Target, an archaeal SnoaL-like domain-containing protein: MTAEATIEAYYDALRAGDPLYPFFAASESIVKFGITDQLAGYDEIRASLREQTDTTEDWTVESRQLRVSEHESTAWFSDDVLMAWRSTEDGEHREHETRWNGTLRRDDDDWQFVGMHVSTADADTTSGSATTRESTATGGTGER

Starting binder, a nanobody (VHH): EVQLVESGGGLVQAGGSLRLSCVASGITLSDRAMAWYRQPPGNERDWVATIFRESIDYADSVKGRFTVSRDNAKNTLYLQMNSLEPEDTATYYCWDYRSNIWGQGTLVTVSS

Backbone model:
């Protein structure tokens, strides 16, 4: 079984609102960085991901640049992922173009996440309005 | 080689009970992250329940009616299904989070 298959299964679970924490190693030494938080150790990851599943719905997860490398019992990956969801608590829709990086370890024949980092590249935000959210400004731009 | 074999499906009347079994080989189920899924006829596969270590989670539609357990000596995962409803009609699968291996499934038909 490949590390890529494990990563894809994680994305599928996220899309479906299925439990995510079982994909992580049950270890105190692992860390998950989310867009706005840091979760240190399995217990924090489990609690936070259970809360996420309970308070979000209507997920979109669009993997755009998944790159996976495997070497013996270690794997690492990066991806560009469009993530969108709706909060069930306030009804607000959230959308982020995110960058993912992570590490997996195979223990016996099983791949598990041992580190994960998800971030967004916010454009300049002079008012929490951030960036180029407007899509009807004076000009379309394709520049990067 | 990891193999998962479900059994225990069949025809049951609404309000009845069934216990499904998933016998594993090539892995040890103790403390392992495992799930039950179901696929209703003509529909996509839906999550039913997950067990990992002491943690068990259930889909809202089955909570209070279904119970997951495992017997480490028999290397078997169970799904006890009570108060069955016609909406529970599906092929039920066990799934191993870590190997990403599915069983072949067992059909449950709940008649009114």
């Amino acid at each position: 079984m490949t590390a890529e298959a494990t990563i894809e299964a994680y994305y599928d679970a996220l899309r479906a609102g299925d439990p995510l924490y079982p994909f992580f190693a049950a270890s105190e030494s692992i860390v998950k960085f989310g867009i706005t938080d840091q979760l240190a150790g399995y217990d924090e990851i489990r609690a936070s991901l259970r809360e996420q599943t309970d308070t979000t719905e209507d997920w979109t997860v669009e993997s755009r640049q998944l790159r996976v490398s495997e070497h013996e019992s270690t794997a690492w990956f990066s991806d560009d992922v469009l993530m969108a969801w709706r909060s069930t608590e306030d009804g607000e829709h959230r959308e982020h173009e995110t960058r993912w990086n992570g590490t997996l370890r195979r223990d016996d024949d099983d791949w598990q996440f041992v580190g994960m980092h998800v971030s967004t590249a916010d454009a300049d935000t002079t008012s929490g309005s951030a960036t180029t959210r407007e899509s009807t400004a004076t000009g379309g731009t394709g520049e990067r | 080689e990891v193999q998962l074999v479900e059994s225990g499906g069949g025809l049951v009347q609404a309000g009845g009970s069934l216990r499904l079994s998933c016998v594993a080989s090539g892995i040890t189920l103790s403390d392992r992250a495992m799930a039950w899924y179901r696929q209703p006829p003509g529909n996509e596969r839906d999550w039913v329940a997950t067990i990992f270590r002491e943690s068990i989670d259930y889909a809202d539609s089955v909570k209070g009616r279904f119970t997951v357990s495992r017997d480490n000596a028999k290397n078997t995962l169970y799904l006890q299904m009570n108060s069955l409803e016609p909406e529970d009609t599906a092929t039920y699968y066990c799934w191993d989070y870590r190997s990403n291996i599915w069983g072949q499934g067992t059909l449950v038909t709940v008649s009114s």

The site centered on the target's Asp18 to Ala26 stretch, flanked by its Tyr42, Arg46 and Arg50, its N-terminus, and the strand region around its Asp110. Numbering is sequential along each chain rather than by an antibody scheme. All structures and binding changes were predicted by computation, and none was checked by measurement.

The first variant combined S55F in CDR2 with S99A in CDR3. Ser55 had rested against target Tyr21 and hydrogen-bonded to target Arg46, while Ser99 had grazed target Met1 and Asp110. Computationally, this binder bound far less favorably than the start. It could not be placed reliably, so contacts offered no explanation, and neither substitution could be blamed alone.

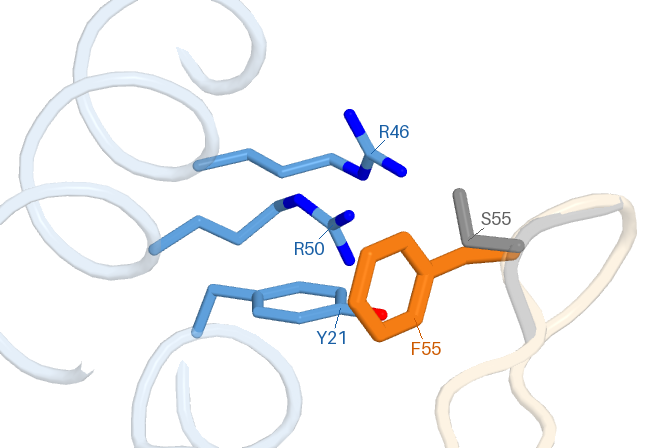
S55F laid onto the earlier pose, with the old side chain gray, the new one orange, and target Tyr21, Arg46 and Arg50 blue. Each close-up shows one of several predicted models, with close polar atoms joined by dashes; the text follows the consensus of the predictions, so the two can differ.

R32I replaced a CDR1 arginine that formed a salt bridge with target Asp110. With it, the binder was predicted to grip the target far worse. Ile32 scarcely reached the aspartate, and binder Trp47 and Ser55 lost their packing against target Asp18 and Tyr21, respectively. Loss of the charge pair was the likely cause.

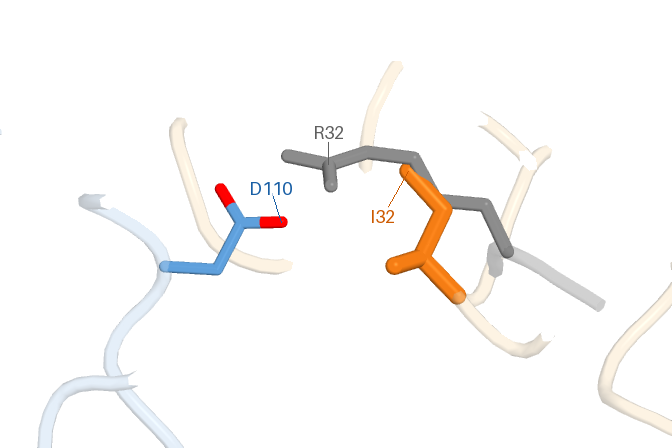
R32I beside target Asp110.

S99W put a large ring where serine had brushed target Met1 and Asp110. Its computed effect on binding, judged against the start, was a reduction. Trp99 only skimmed target Met1, while binder Phe52 gained packing on target Ala26 and binder Arg98 a salt bridge to target Asp110. These contacts did not explain the decline.

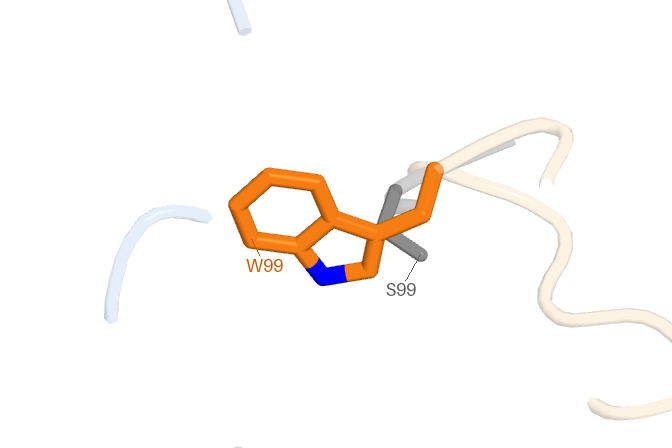
S99W with the old binder laid onto the new pose, and no target residue near enough to draw.

F52Y added a hydroxyl to the CDR2 ring lying against target Tyr21, Pro22 and Tyr42. After this substitution, the binder was expected to bind tighter. Tyr52 kept that packing and formed hydrogen bonds to target Gln112 and the backbone of target Phe24 and Ala26. The hydroxyl probably satisfied polar groups at the rim of a pocket the ring already fitted. This variant became the working design.

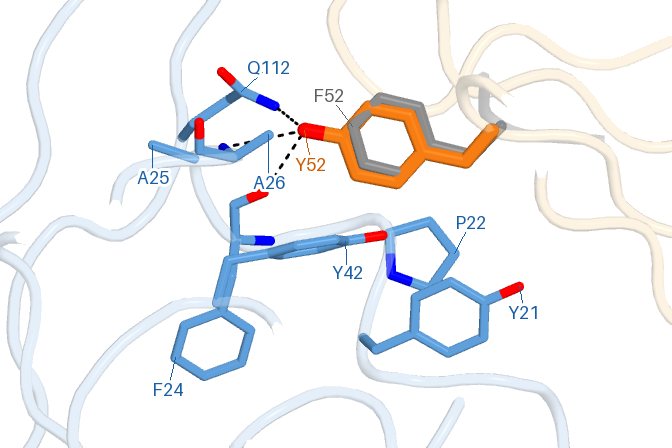
F52Y among target Tyr21, Pro22, Phe24, Ala26, Tyr42 and Gln112.

R32H exchanged the arginine paired with target Asp110 for histidine. In the model, this variant compared very unfavorably with the working design. His32 made only glancing contact with the aspartate. Shorter and mostly uncharged at neutral pH, histidine presumably could not sustain the salt bridge.

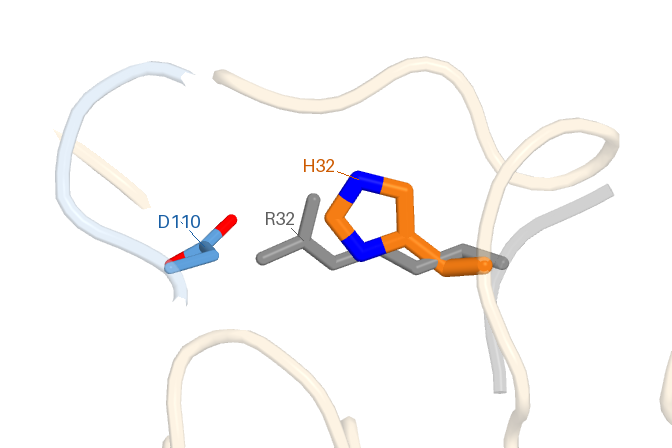
R32H beside target Asp110.

Y52W enlarged the ring that packed against target Tyr21, Pro22 and Tyr42 and hydrogen-bonded to target Phe24, Ala26 and Gln112. With it, the predicted grip was much weaker. Trp52 hydrogen-bonded to target Tyr42 but gave up the earlier hydrogen bonds and the packing on target Pro22. Binder Ser55 and Trp95 also came away from target Tyr21 and Phe23, respectively. The indole appeared too bulky for this pocket.

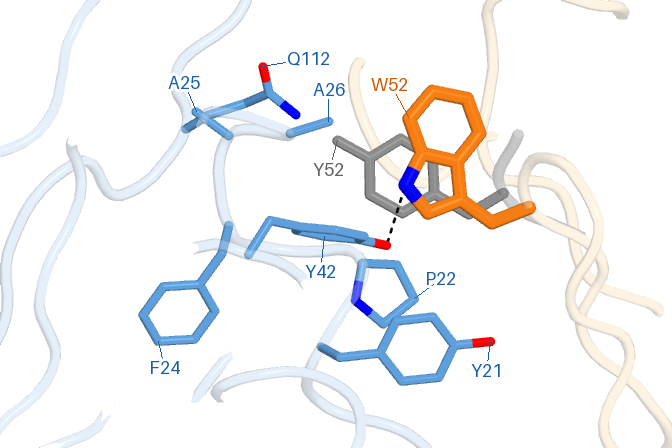
Y52W among target Tyr21, Pro22, Phe24, Ala26, Tyr42 and Gln112.

A33T altered the CDR1 alanine sitting against target Pro22. The modelled effect, relative to the working design, was a large reduction in binding. No dependable pose emerged, so crowding of the proline by a branched side chain remained only a possibility.

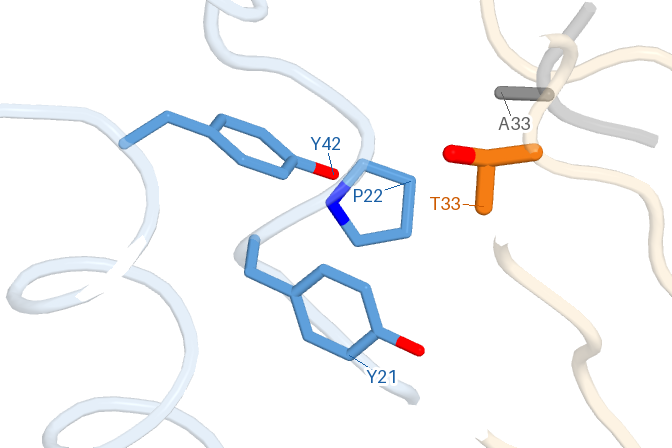
A33T near target Tyr21, Pro22 and Tyr42.

R32K put another positive side chain in place of the arginine bridged to target Asp110. Afterward, the binder was predicted to bind far more loosely. Lys32 merely brushed target Asp108 and Asp110. Binder Trp95 lost its packing on target Phe23, although binder Asp57 gained a salt bridge to target Arg46. Charge alone seemed insufficient, and arginine's reach and forked guanidinium group probably mattered too.

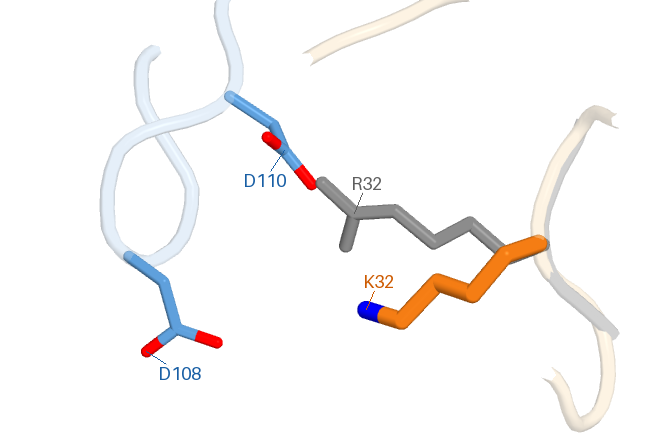
R32K near target Asp108 and Asp110.

Y97K replaced the CDR3 tyrosine lying on target Pro22 and Phe23. Computationally, the variant bound much less favorably than the working design. Lys97 still met target Phe23, hydrogen-bonded to the backbone of target Trp111 and paired with target Asp110, but binder Arg32 lost its own bridge to that aspartate. The lysine may have competed for an occupied partner while sacrificing ring packing on the proline.

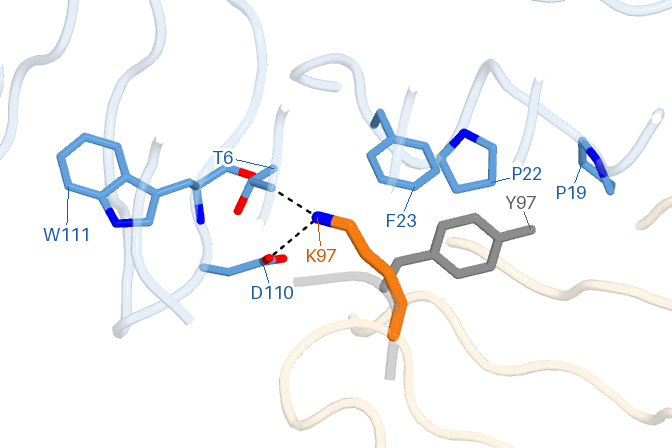
Y97K with target Pro19, Pro22, Phe23, Asp110 and Trp111.

Y97R swapped the same tyrosine, on target Pro22 and Phe23, for arginine. With it, the modelled hold on the target was far poorer. Arg97 kept both packing partners, hydrogen-bonded to the backbone of target Pro22 and Trp111, and bridged to target Asp110. Binder Arg32 again lost its salt bridge, and binder Lys63 came close to the like-charged target Arg50. The new contacts apparently did not repay those displaced.

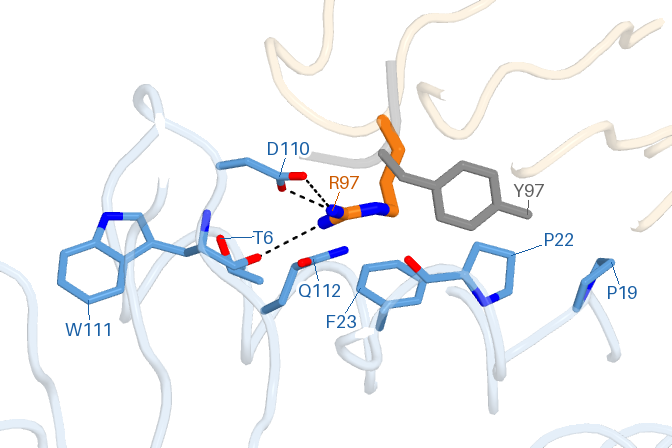
Y97R with target Pro22, Phe23, Asp110, Trp111 and Gln112.

A33G and I56K came together. Ala33 had leaned on target Pro22, and Ile56 in CDR2 had hardly reached target Arg50. Their predicted effect on binding was an improvement. Gly33 only grazed the proline, and Lys56 only grazed target Tyr21 and Arg50. However, binder Thr50 now packed against target Pro19, and binder Tyr97 regained a hydrogen bond to that residue's backbone. Removing the methyl may have let the binder settle closer, though neither substitution was isolated. Both entered the working design.

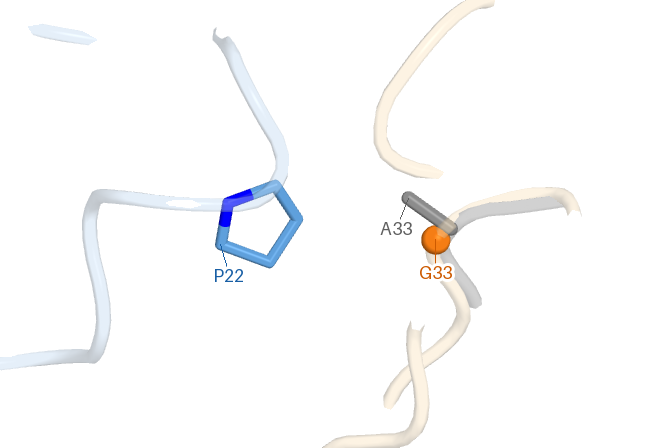
A33G beside target Pro22.

N100L changed a CDR3 asparagine that rested on target Met1. After it, the binder was expected to bind more tightly. Leu100 kept that contact and extended to target Ala5 and Ala9. This nonpolar face of the N-terminal helix probably suited leucine better than a polar amide. The substitution was carried forward.

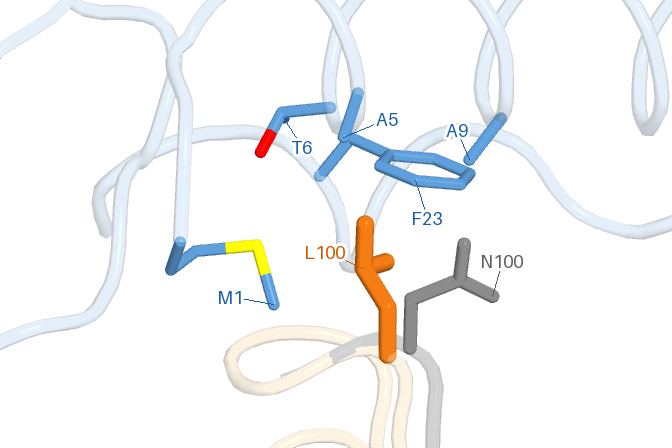
N100L with target Met1, Ala5, Thr6, Ala9 and Phe23.

K56D reversed the charge of a residue that skimmed target Tyr21 and Arg50. In the computation, this binder bound comparably to the working design. Asp56 made the same marginal contacts, suggesting that charge mattered little at this edge. Lys56 was retained.

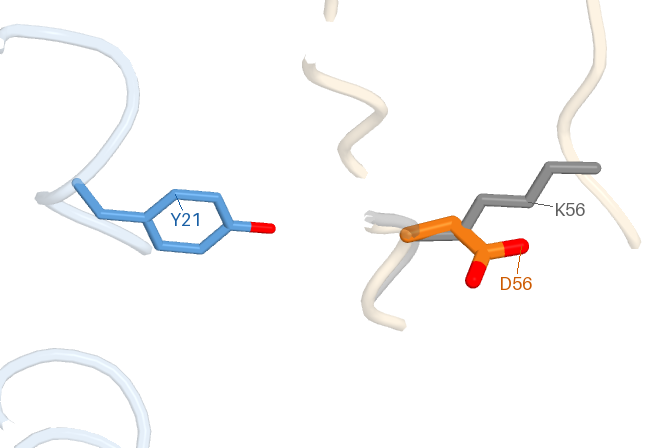
K56D near target Tyr21.

G33V added a branched side chain where glycine had lightly touched target Pro22. With it, the binder was predicted to grip far worse. Val33 pressed against the proline, but binder Tyr52 lost its packing on target Tyr21 and Pro22, and binder Thr50 left target Pro19. New salt bridges elsewhere did not compensate. Valine seemed to wedge its neighbors away, consistent with the result for the similarly shaped threonine.

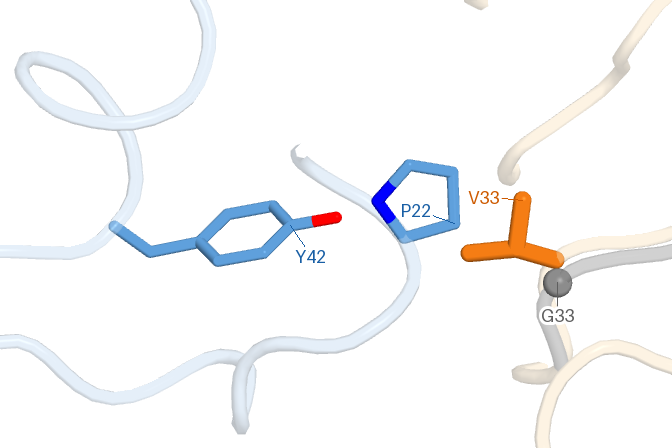
G33V near target Pro22 and Tyr42.

R53V shortened a CDR2 residue lying along target Ala26 and Tyr42. Its computed effect on binding was neutral. Val53 kept only a faint contact with target Ala26, so the arginine's packing probably contributed little. The working design stayed unchanged.

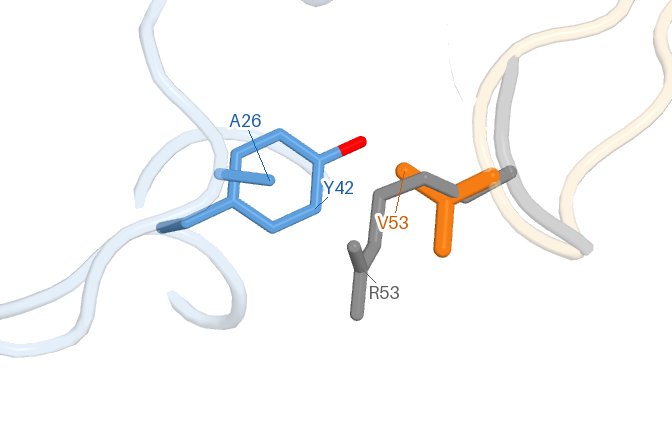
R53V near target Ala26 and Tyr42.

D57S was paired with Y97L. Asp57 in CDR2 had hydrogen-bonded to target Tyr21 and formed a salt bridge with target Arg50. Tyr97 had covered target Pro22 and Phe23 and hydrogen-bonded to the backbone of target Pro19. After both substitutions, binding was predicted to be far looser. The variant had no trustworthy pose, and although either loss could have mattered, their effects could not be separated.

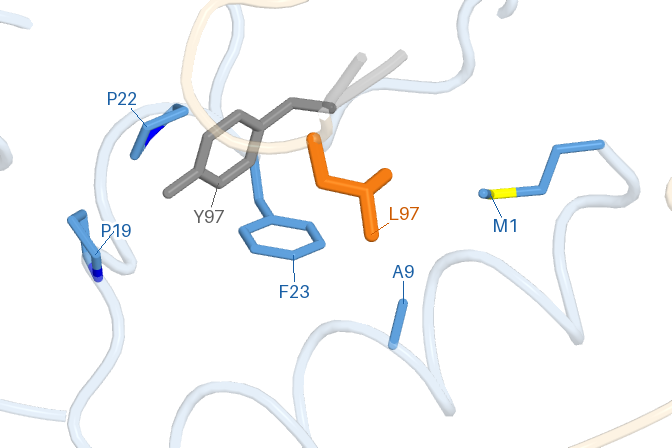
Y97L with target Met1, Ala9, Pro19, Pro22 and Phe23.

The best design carried A33G, F52Y, I56K and N100L, and was predicted to bind far better than the start.

Final sequence: EVQLVESGGGLVQAGGSLRLSCVASGITLSDRGMAWYRQPPGNERDWVATIYRESKDYADSVKGRFTVSRDNAKNTLYLQMNSLEPEDTATYYCWDYRSLIWGQGTLVTVSS

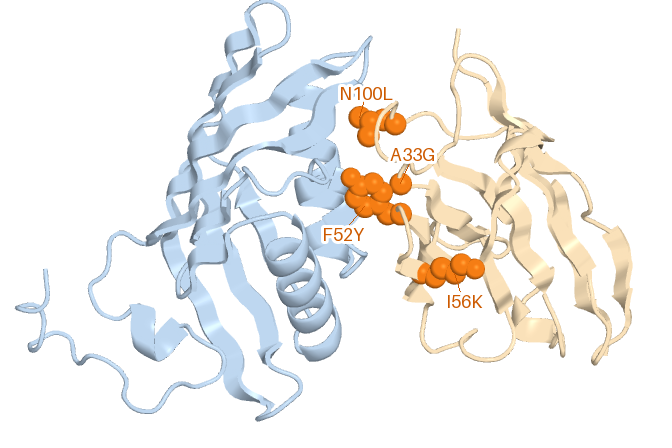
The whole final complex, with the target pale blue, the binder pale orange, and side chains that differ from the start as orange spheres.

The predictions favored a binder that surrounded target Tyr21, Pro22 and Phe23 with aromatic rings. Binder position 52 did best with tyrosine, which both packed and reached the target's backbone with its hydroxyl, and Tyr97 played a similar part. Position 32 called for arginine to pair with target Asp110, position 33 for a very small residue, and position 100 for a nonpolar side chain such as leucine against the target's N-terminal helix. Binder Tyr37 and Trp47 met target Asp18, Trp95 met target Phe23, and Asp57 and Arg98 paired with target Arg50 and Asp107, respectively, though none was varied alone. Binder positions 53 and 56 tolerated the changes tried. The predictions disfavored branched side chains at 33, tryptophan at 52 or 99, shorter replacements for Arg32, and a positive charge at 97 that could compete for target Asp110.